The target is a two-component response regulator from Hyphomicrobiales.

Target sequence: MIATESGSAKPKILIVEDEPLISMMLEEMLLDAGCLVAGNAQNLREALPLAEAADFDLAILDLSLGSESSLPVAEVLARRERPFMFASGYGSTSLPVEHRDRIVLDKPFHFTALVKKLELALPGWVPPADL

Starting minibinder: SERRKEAFFRVLPAFAGELRELIKARFREKEPGLSEEEVDRRAAHFNEGFLQIANYVGEVRPEAYADIDPDSDEQFKELFRRLLDEVLRRYVAR

The predicted pose of the binder on its target:
């Protein structure tokens, strides 16, 4: 158990999602799940610096960022050995071979599903008892 | 308790038309150069996302409407207007 106490024990989550309302909903769900939001990027220009240098415990990456792919962000996170999962839209896109074993959270998001994926992605994290 | 949740999910869809008009008004205000066709399209898209957020609140955050009279549709409509204002404020700040 390496969780720090005093409010800093909560996992810090980076969100990379171009749809503002989906991003807002994820923020609310993460807060309700007992996490903190480390950052919220809507495109590669915002996401790449955060992936390189920000302090977070897990990233959630939408596979598509408008007309762009989030795979450049995933490559940075893999190089930094930072945990991440993908969020996949209706009608799922195939993941490249190098990411085929990554955790995927399906859209539309359901709170219970998010909590289960967080447990898989954050070894040692215990969700709040009232979930 | 369950009466309030039931009222929440009854009133929200009945209020959807007014929500859409409020959203359109805010897009016209923020981006006065948009055509009516673009206002309609953006408002419809935003409303779909907003309704997902509202549904989440109704399911997961009963404290958000714990003090609302379950028989007062107007109190729920006021809640939805406040929620819409907050979501719009955060949306345009991005």
């Amino acid at each position: 158990m390496i969780a720090t106490e005093s409010g800093s024990a909560k996992p810090k989550i980076l969100i990379v999602e171009d749809e503002p309302l989906i991003s807002m909903m994820l923020e609310e769900m993460l807060l309700d799940a007992g996490c903190l939001v480390a950052g919220n990027a809507q495109n590669l220009r915002e996401a790449l610096p955060l992936a390189e240098a920000a302090d977070f415990d897990l990233a959630i990456l939408d596979l598509s960022l408008g007309s762009e792919s989030s795979l450049p962000v995933a490559e940075v996170l893999a190089r930094r050995e930072r945990p991440f999962m993908f969020a996949s839209g209706y009608g799922s896109t195939s993941l490249p071979v190098e990411h085929r074993d990554r955790i995927v959270l399906d859209k539309p998001f359901h709170f219970t599903a998010l909590v289960k994926k967080l447990e898989l992605a954050l070894p040692g994290w215990v969700p709040p008892a009232d979930l | 308790s369950e009466r309030r949740k039931e009222a929440f999910f009854r009133v929200l869809p009945a209020f959807a038309g007014e929500l859409r008009e409020l959203i359109k008004a805010r897009f016209r205000e923020k981006e006065p150069g948009l055509s009516e066709e673009e206002v309609d399209r953006r408002a419809a898209h935003f409303n779909e996302g907003f309704l997902q957020i509202a549904n989440y609140v109704g399911e997961v955050r009963p404290e958000a409407y714990a003090d609302i009279d379950p028989d007062s549709d107007e109190q729920f409509k006021e809640l939805f207007r406040r929620l819409l204002d907050e979501v719009l404020r955060r949306y345009v700040a991005r």

All structures and binding effects described here are computed, not measured.

## Y56F

The binder mutation Y56F scores below its parent, the starting design. Y56, on helix 2, rests against target M29 and F111 and hydrogen-bonds to target D32. Phenylalanine keeps the ring but lacks the hydroxyl, and the variant cannot be placed reliably on the target, which suggests that the hydrogen bond matters.

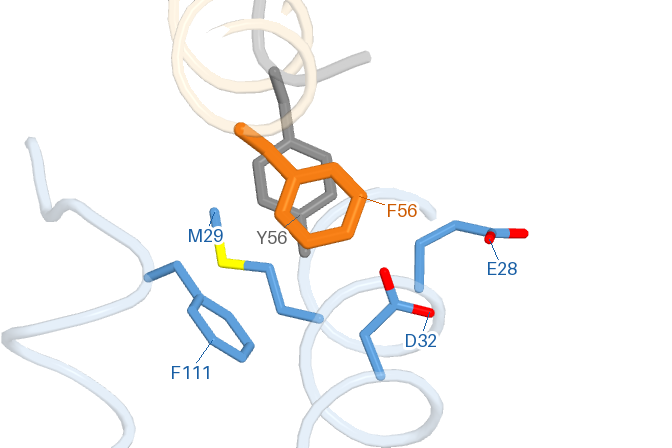
Y56F is shown with the old side chain in gray, the new one in orange, and target E28, M29, D32 and F111 in blue. The close-ups each come from a single predicted structure, whose polar contacts are dashed; the text goes by what most predictions agree on, which may be fewer bonds.

## R90K

R90K is expected to hurt binding. On helix 3, R90 lies against target M24 and forms salt bridges with target E27 and E28. Lysine preserves the charge, yet the binding mode becomes uncertain. Arginine's broader guanidinium group may be better at engaging these glutamates.

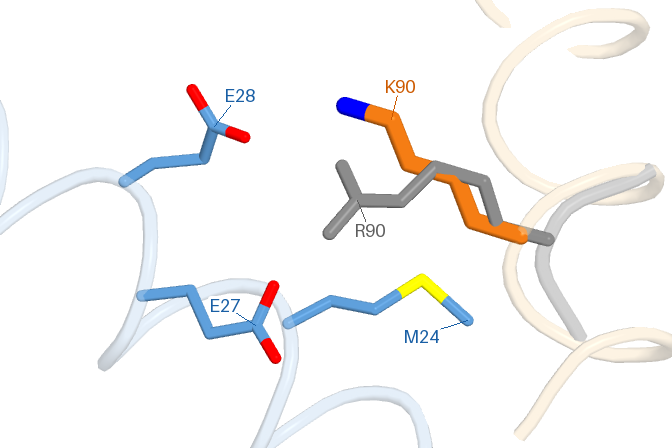
R90K is overlaid on the parent's pose beside target M24, E27 and E28.

## F46W/Q52L

F46W/Q52L scores below the parent. Both positions are on helix 2, where F46 contacts target L21 and Q52 contacts target M25. Tryptophan adds bulk and leucine removes a polar amide, but without a dependable model of the complex, neither can be singled out.

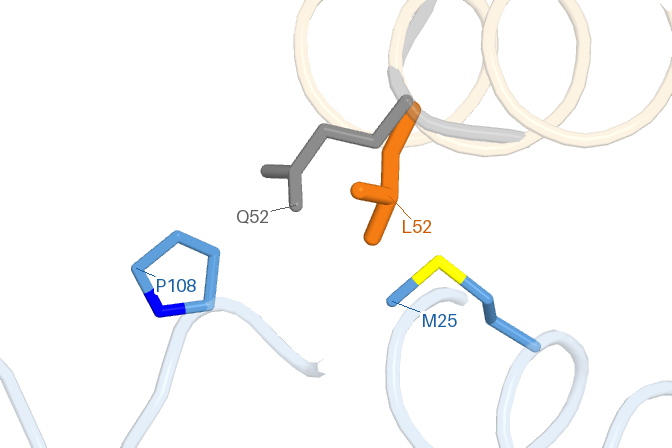
Q52L is superimposed on the parent's pose near target M25 and P108.

## Q52H/R94A

Together, Q52H and R94A are expected to hurt. Histidine puts a less flexible side chain beside target M25. At the binder's C-terminus, alanine removes the arginine that touches target P20 and Q42 and pairs with target E27. Either change could be responsible, and the new contacts are uncertain.

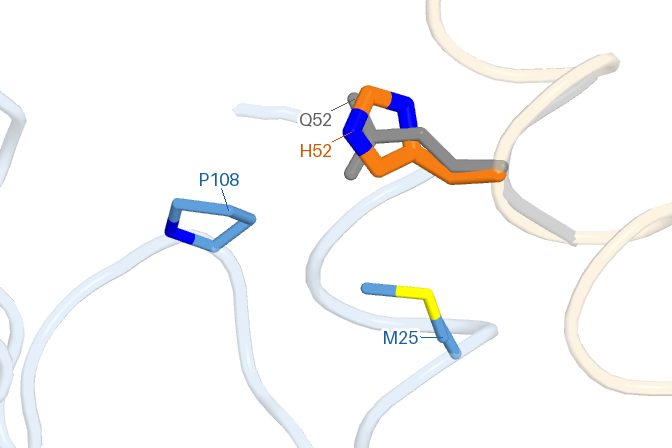
Q52H appears in the parent's pose with target M25 and P108.

## F46L/R90W

The F46L/R90W variant scores below the parent. Leucine offers target L21 less surface than F46 does, while tryptophan cannot replace the salt bridges from R90 to target E27 and E28. Both are plausible costs, though the prediction settles on no clear binding mode.

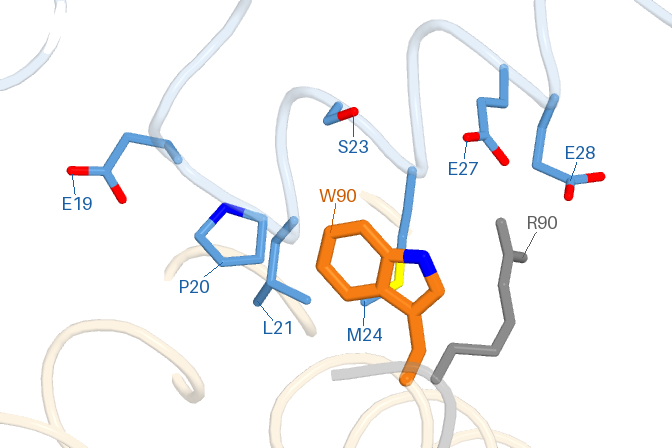
R90W is overlaid on the parent's pose among target residues including M24, E27 and E28.

## F46Y/R90Y

F46Y/R90Y scores far below the parent. One tyrosine adds a hydroxyl near the nonpolar target L21, and the other removes the positive charge facing target E27 and E28. The two mismatches may add up, but the modelled complex is too uncertain to confirm this.

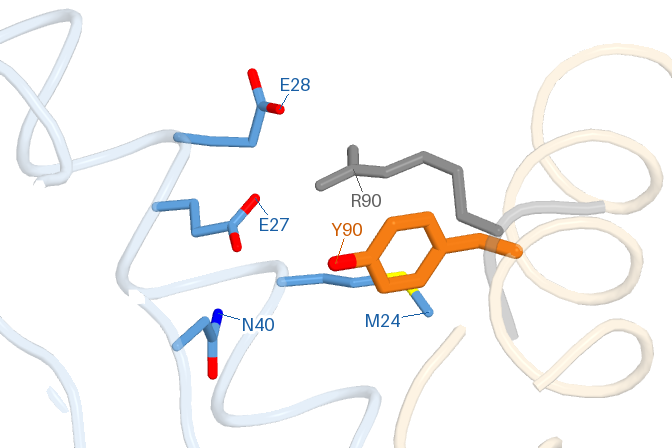
R90Y is set in the parent's pose with target M24, E27, E28 and N40.

## R20E/G49Q

R20E/G49Q scores above the parent. On helix 2, G49 only grazes target L21, whereas glutamine lies against it and hydrogen-bonds to target E19. Binder V87 also gains contact with that leucine. Position 20, on helix 1, has no consistent target contact before or after, so G49Q is the likelier contributor, although it is not tested alone. Both mutations carry forward in the new parent.

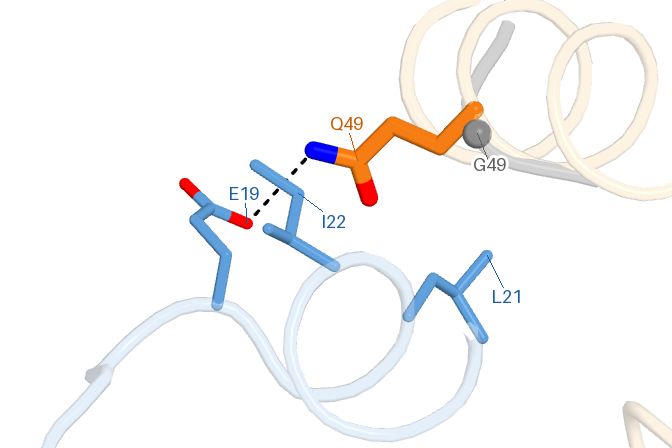
G49Q is shown beside target E19, L21 and I22.

## R90A

R90A is expected to hurt. In this parent, R90 touches target M24 and pairs with target E28. Alanine retains the methionine contact but loses the salt bridge, suggesting that a small nonpolar contact supplies only part of what arginine offers.

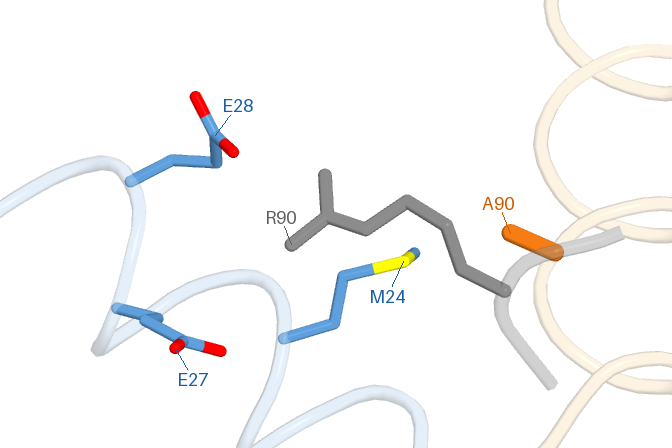
R90A is shown with target M24, E27 and E28.

## H45K/V87F

H45K/V87F scores below the parent. On helix 2, lysine turns the hydrogen bond between H45 and target E19 into a salt bridge. On helix 3, V87 contacts target L21 and M24, but phenylalanine keeps only the latter. The altered packing may outweigh any benefit from the new charge pair.

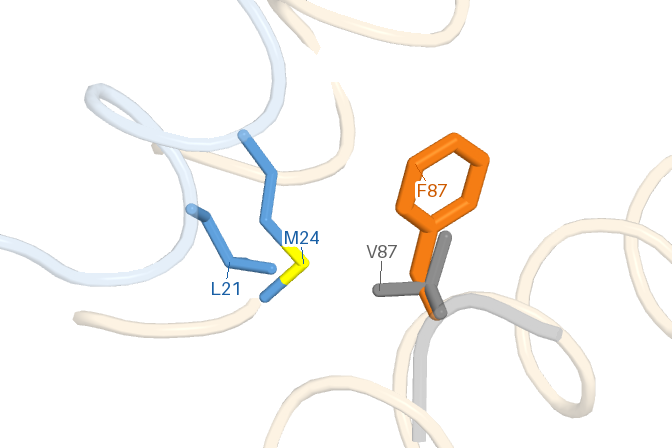
V87F is shown next to target L21 and M24.

## R90P/R94T

R90P/R94T is expected to hurt substantially. It replaces the arginine that meets target M24 and E28, along with the one resting on target P20. Proline also lacks a backbone hydrogen-bond donor and may distort the end of helix 3, though the variant's placement is too doubtful to tell.

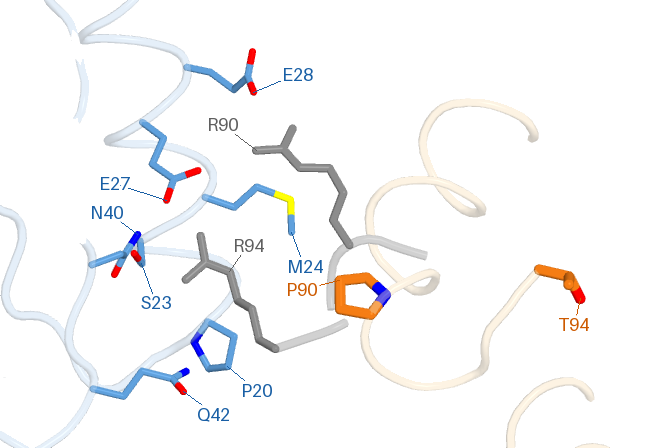
R90P and R94T are overlaid on the parent's pose near target residues including P20, M24, E27 and E28.

## Q49M

Q49M scores below the parent. Methionine keeps contact with target L21 and reaches target I22, but gives up the hydrogen bond to target E19. Binder V87 also loses its contact with target L21. This edge of the hydrophobic patch appears to suit a side chain with a polar tip.

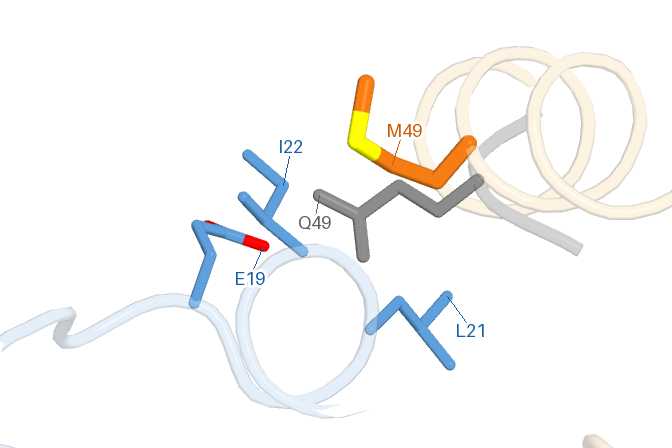
Q49M is shown with target E19, L21 and I22.

## F50I/Y56A

The F50I/Y56A pair scores far below the parent. F50, on helix 2, only brushes target L21, while Y56 engages target M29, D32 and F111. Losing the tyrosine is the more obvious cost, in line with Y56F, but F50I could also disturb the binder's own packing. No reliable arrangement of the complex emerges.

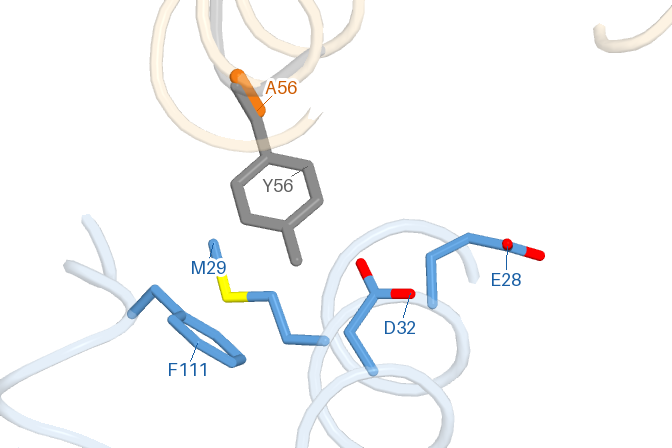
Y56A is superimposed on the parent's pose with target E28, M29, D32 and F111.

## E2R/R61H

E2R/R61H is expected to help. In the loop after helix 2, R61 forms salt bridges with target E28 and D32, whereas histidine hydrogen-bonds only to the aspartate. Position 2, on helix 1, makes no lasting target contact in either form. These contacts do not explain the gain. The variant becomes the parent, with both mutations kept.

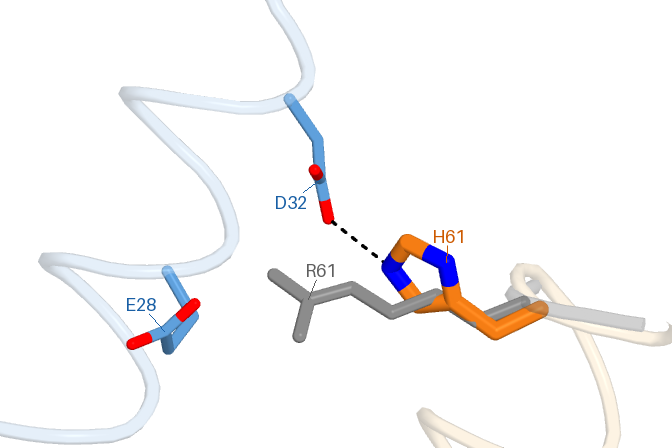
R61H is shown beside target E28 and D32.

## V87F

On its own, V87F scores far below the parent. Valine here touches target L21, and phenylalanine adds target M24. However, binder V60 loses contact with target F111, and binder R90 loses its salt bridge to target E28. The larger ring probably shifts the fit at the expense of other contacts.

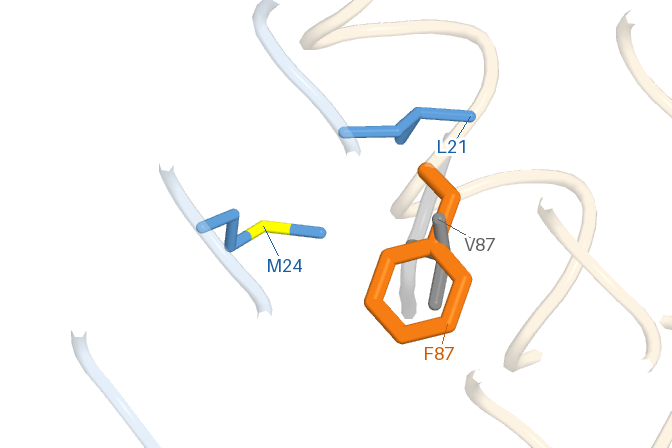
V87F is shown with target L21 and M24.

## H45K/R94L

H45K/R94L scores about level with the parent and is not kept. Lysine again replaces the hydrogen bond to target E19 with a salt bridge. Leucine gives up the hydrogen bond from R94 to target S23 and only skims target P20. The changes may each matter little, or they may cancel.

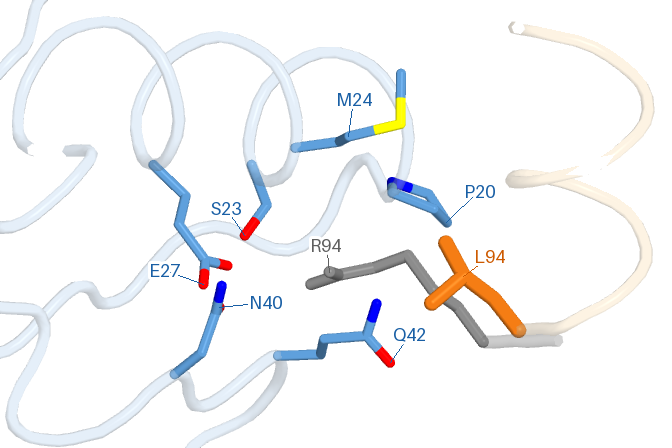
R94L is shown among target residues including P20, S23 and E27.

## F46Y/R94H

F46Y/R94H is expected to hurt greatly. In the parent, F46 meets target L21 and R94 hydrogen-bonds to target S23; the replacements cannot be located with confidence. Both variants containing F46Y fall steeply, hinting that a hydroxyl is unwelcome there, though neither isolates it.

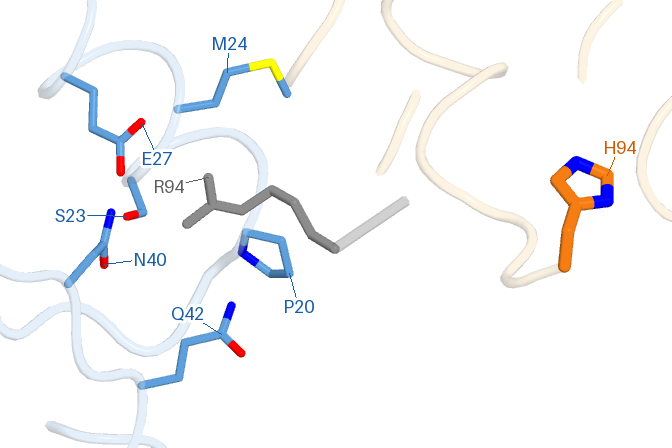
R94H is overlaid on the parent's pose near target residues including P20, S23 and E27.

## L88W

L88W scores far above the parent and is carried forward. Neither leucine nor tryptophan makes a persistent target contact at this helix 3 position, so direct contacts do not account for the result. The larger side chain might improve packing within the binder and steady the nearby V87, R90 and Y91.

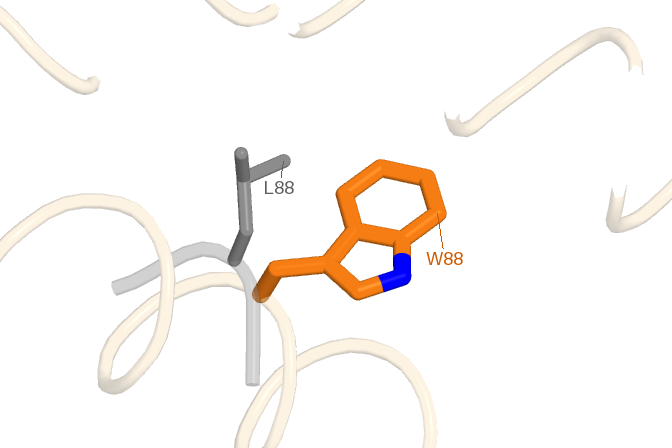
L88W is shown with no target residue close enough to draw.

## F46Q/Y91E

F46Q/Y91E scores far below the parent. F46 touches target L21, and Y91, on helix 3, covers target P20 and L21. Exchanging both rings for polar side chains probably leaves this hydrophobic patch poorly matched. The new binding mode is unresolved, as is each mutation's share of the loss.

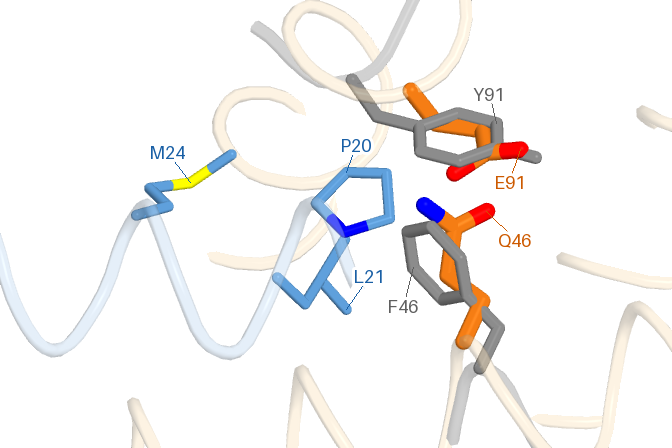
F46Q and Y91E are set in the parent's pose beside target P20, L21 and M24.

## What the predictions favor

The best-scoring design overall is the starting minibinder with E2R/R20E/G49Q/R61H/L88W. It scores far above the start, and its interface is predicted with confidence.

Final sequence: SRRRKEAFFRVLPAFAGELEELIKARFREKEPGLSEEEVDRRAAHFNEQFLQIANYVGEVHPEAYADIDPDSDEQFKELFRRLLDEVWRRYVAR

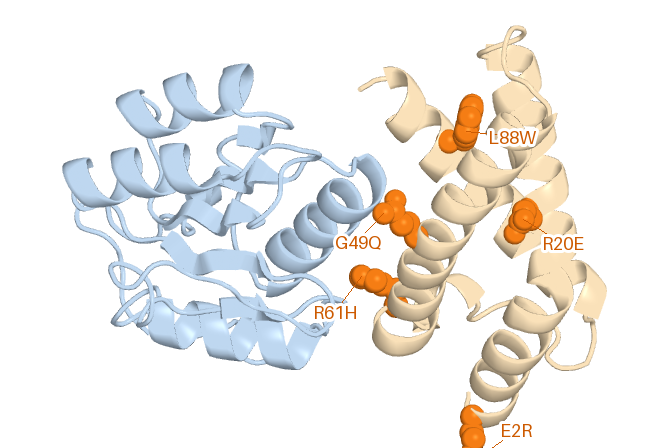
The whole final complex is shown with the target in pale blue, the binder in pale orange, and side chains that differ from the start as orange spheres.

The predictions favor a binder that covers the hydrophobic patch around target L21. Binder F46, I53, V87 and Y91 surround that leucine, with aromatic rings at 46 and 91 and a compact side chain at 87, while Q52 and I53 cover target M25. At the edges, the preferred side chains combine packing with a polar bond: glutamine at 49 for target E19, tyrosine at 56 for target D32, and arginine at 90 for target E28.

Binder H45 and H61 add hydrogen bonds to target E19 and D32 respectively, and R94 reaches target S23 and E27, though none of these positions is varied alone. Tryptophan at 88 is strongly favored despite having no steady contact with the target.

The predictions argue against a bulky ring at 87, losing the polar tip at 49 or 56, and replacing R90, even with lysine. Paired mutations also suggest avoiding polar replacements for F46, an acid at 91 and proline in helix 3.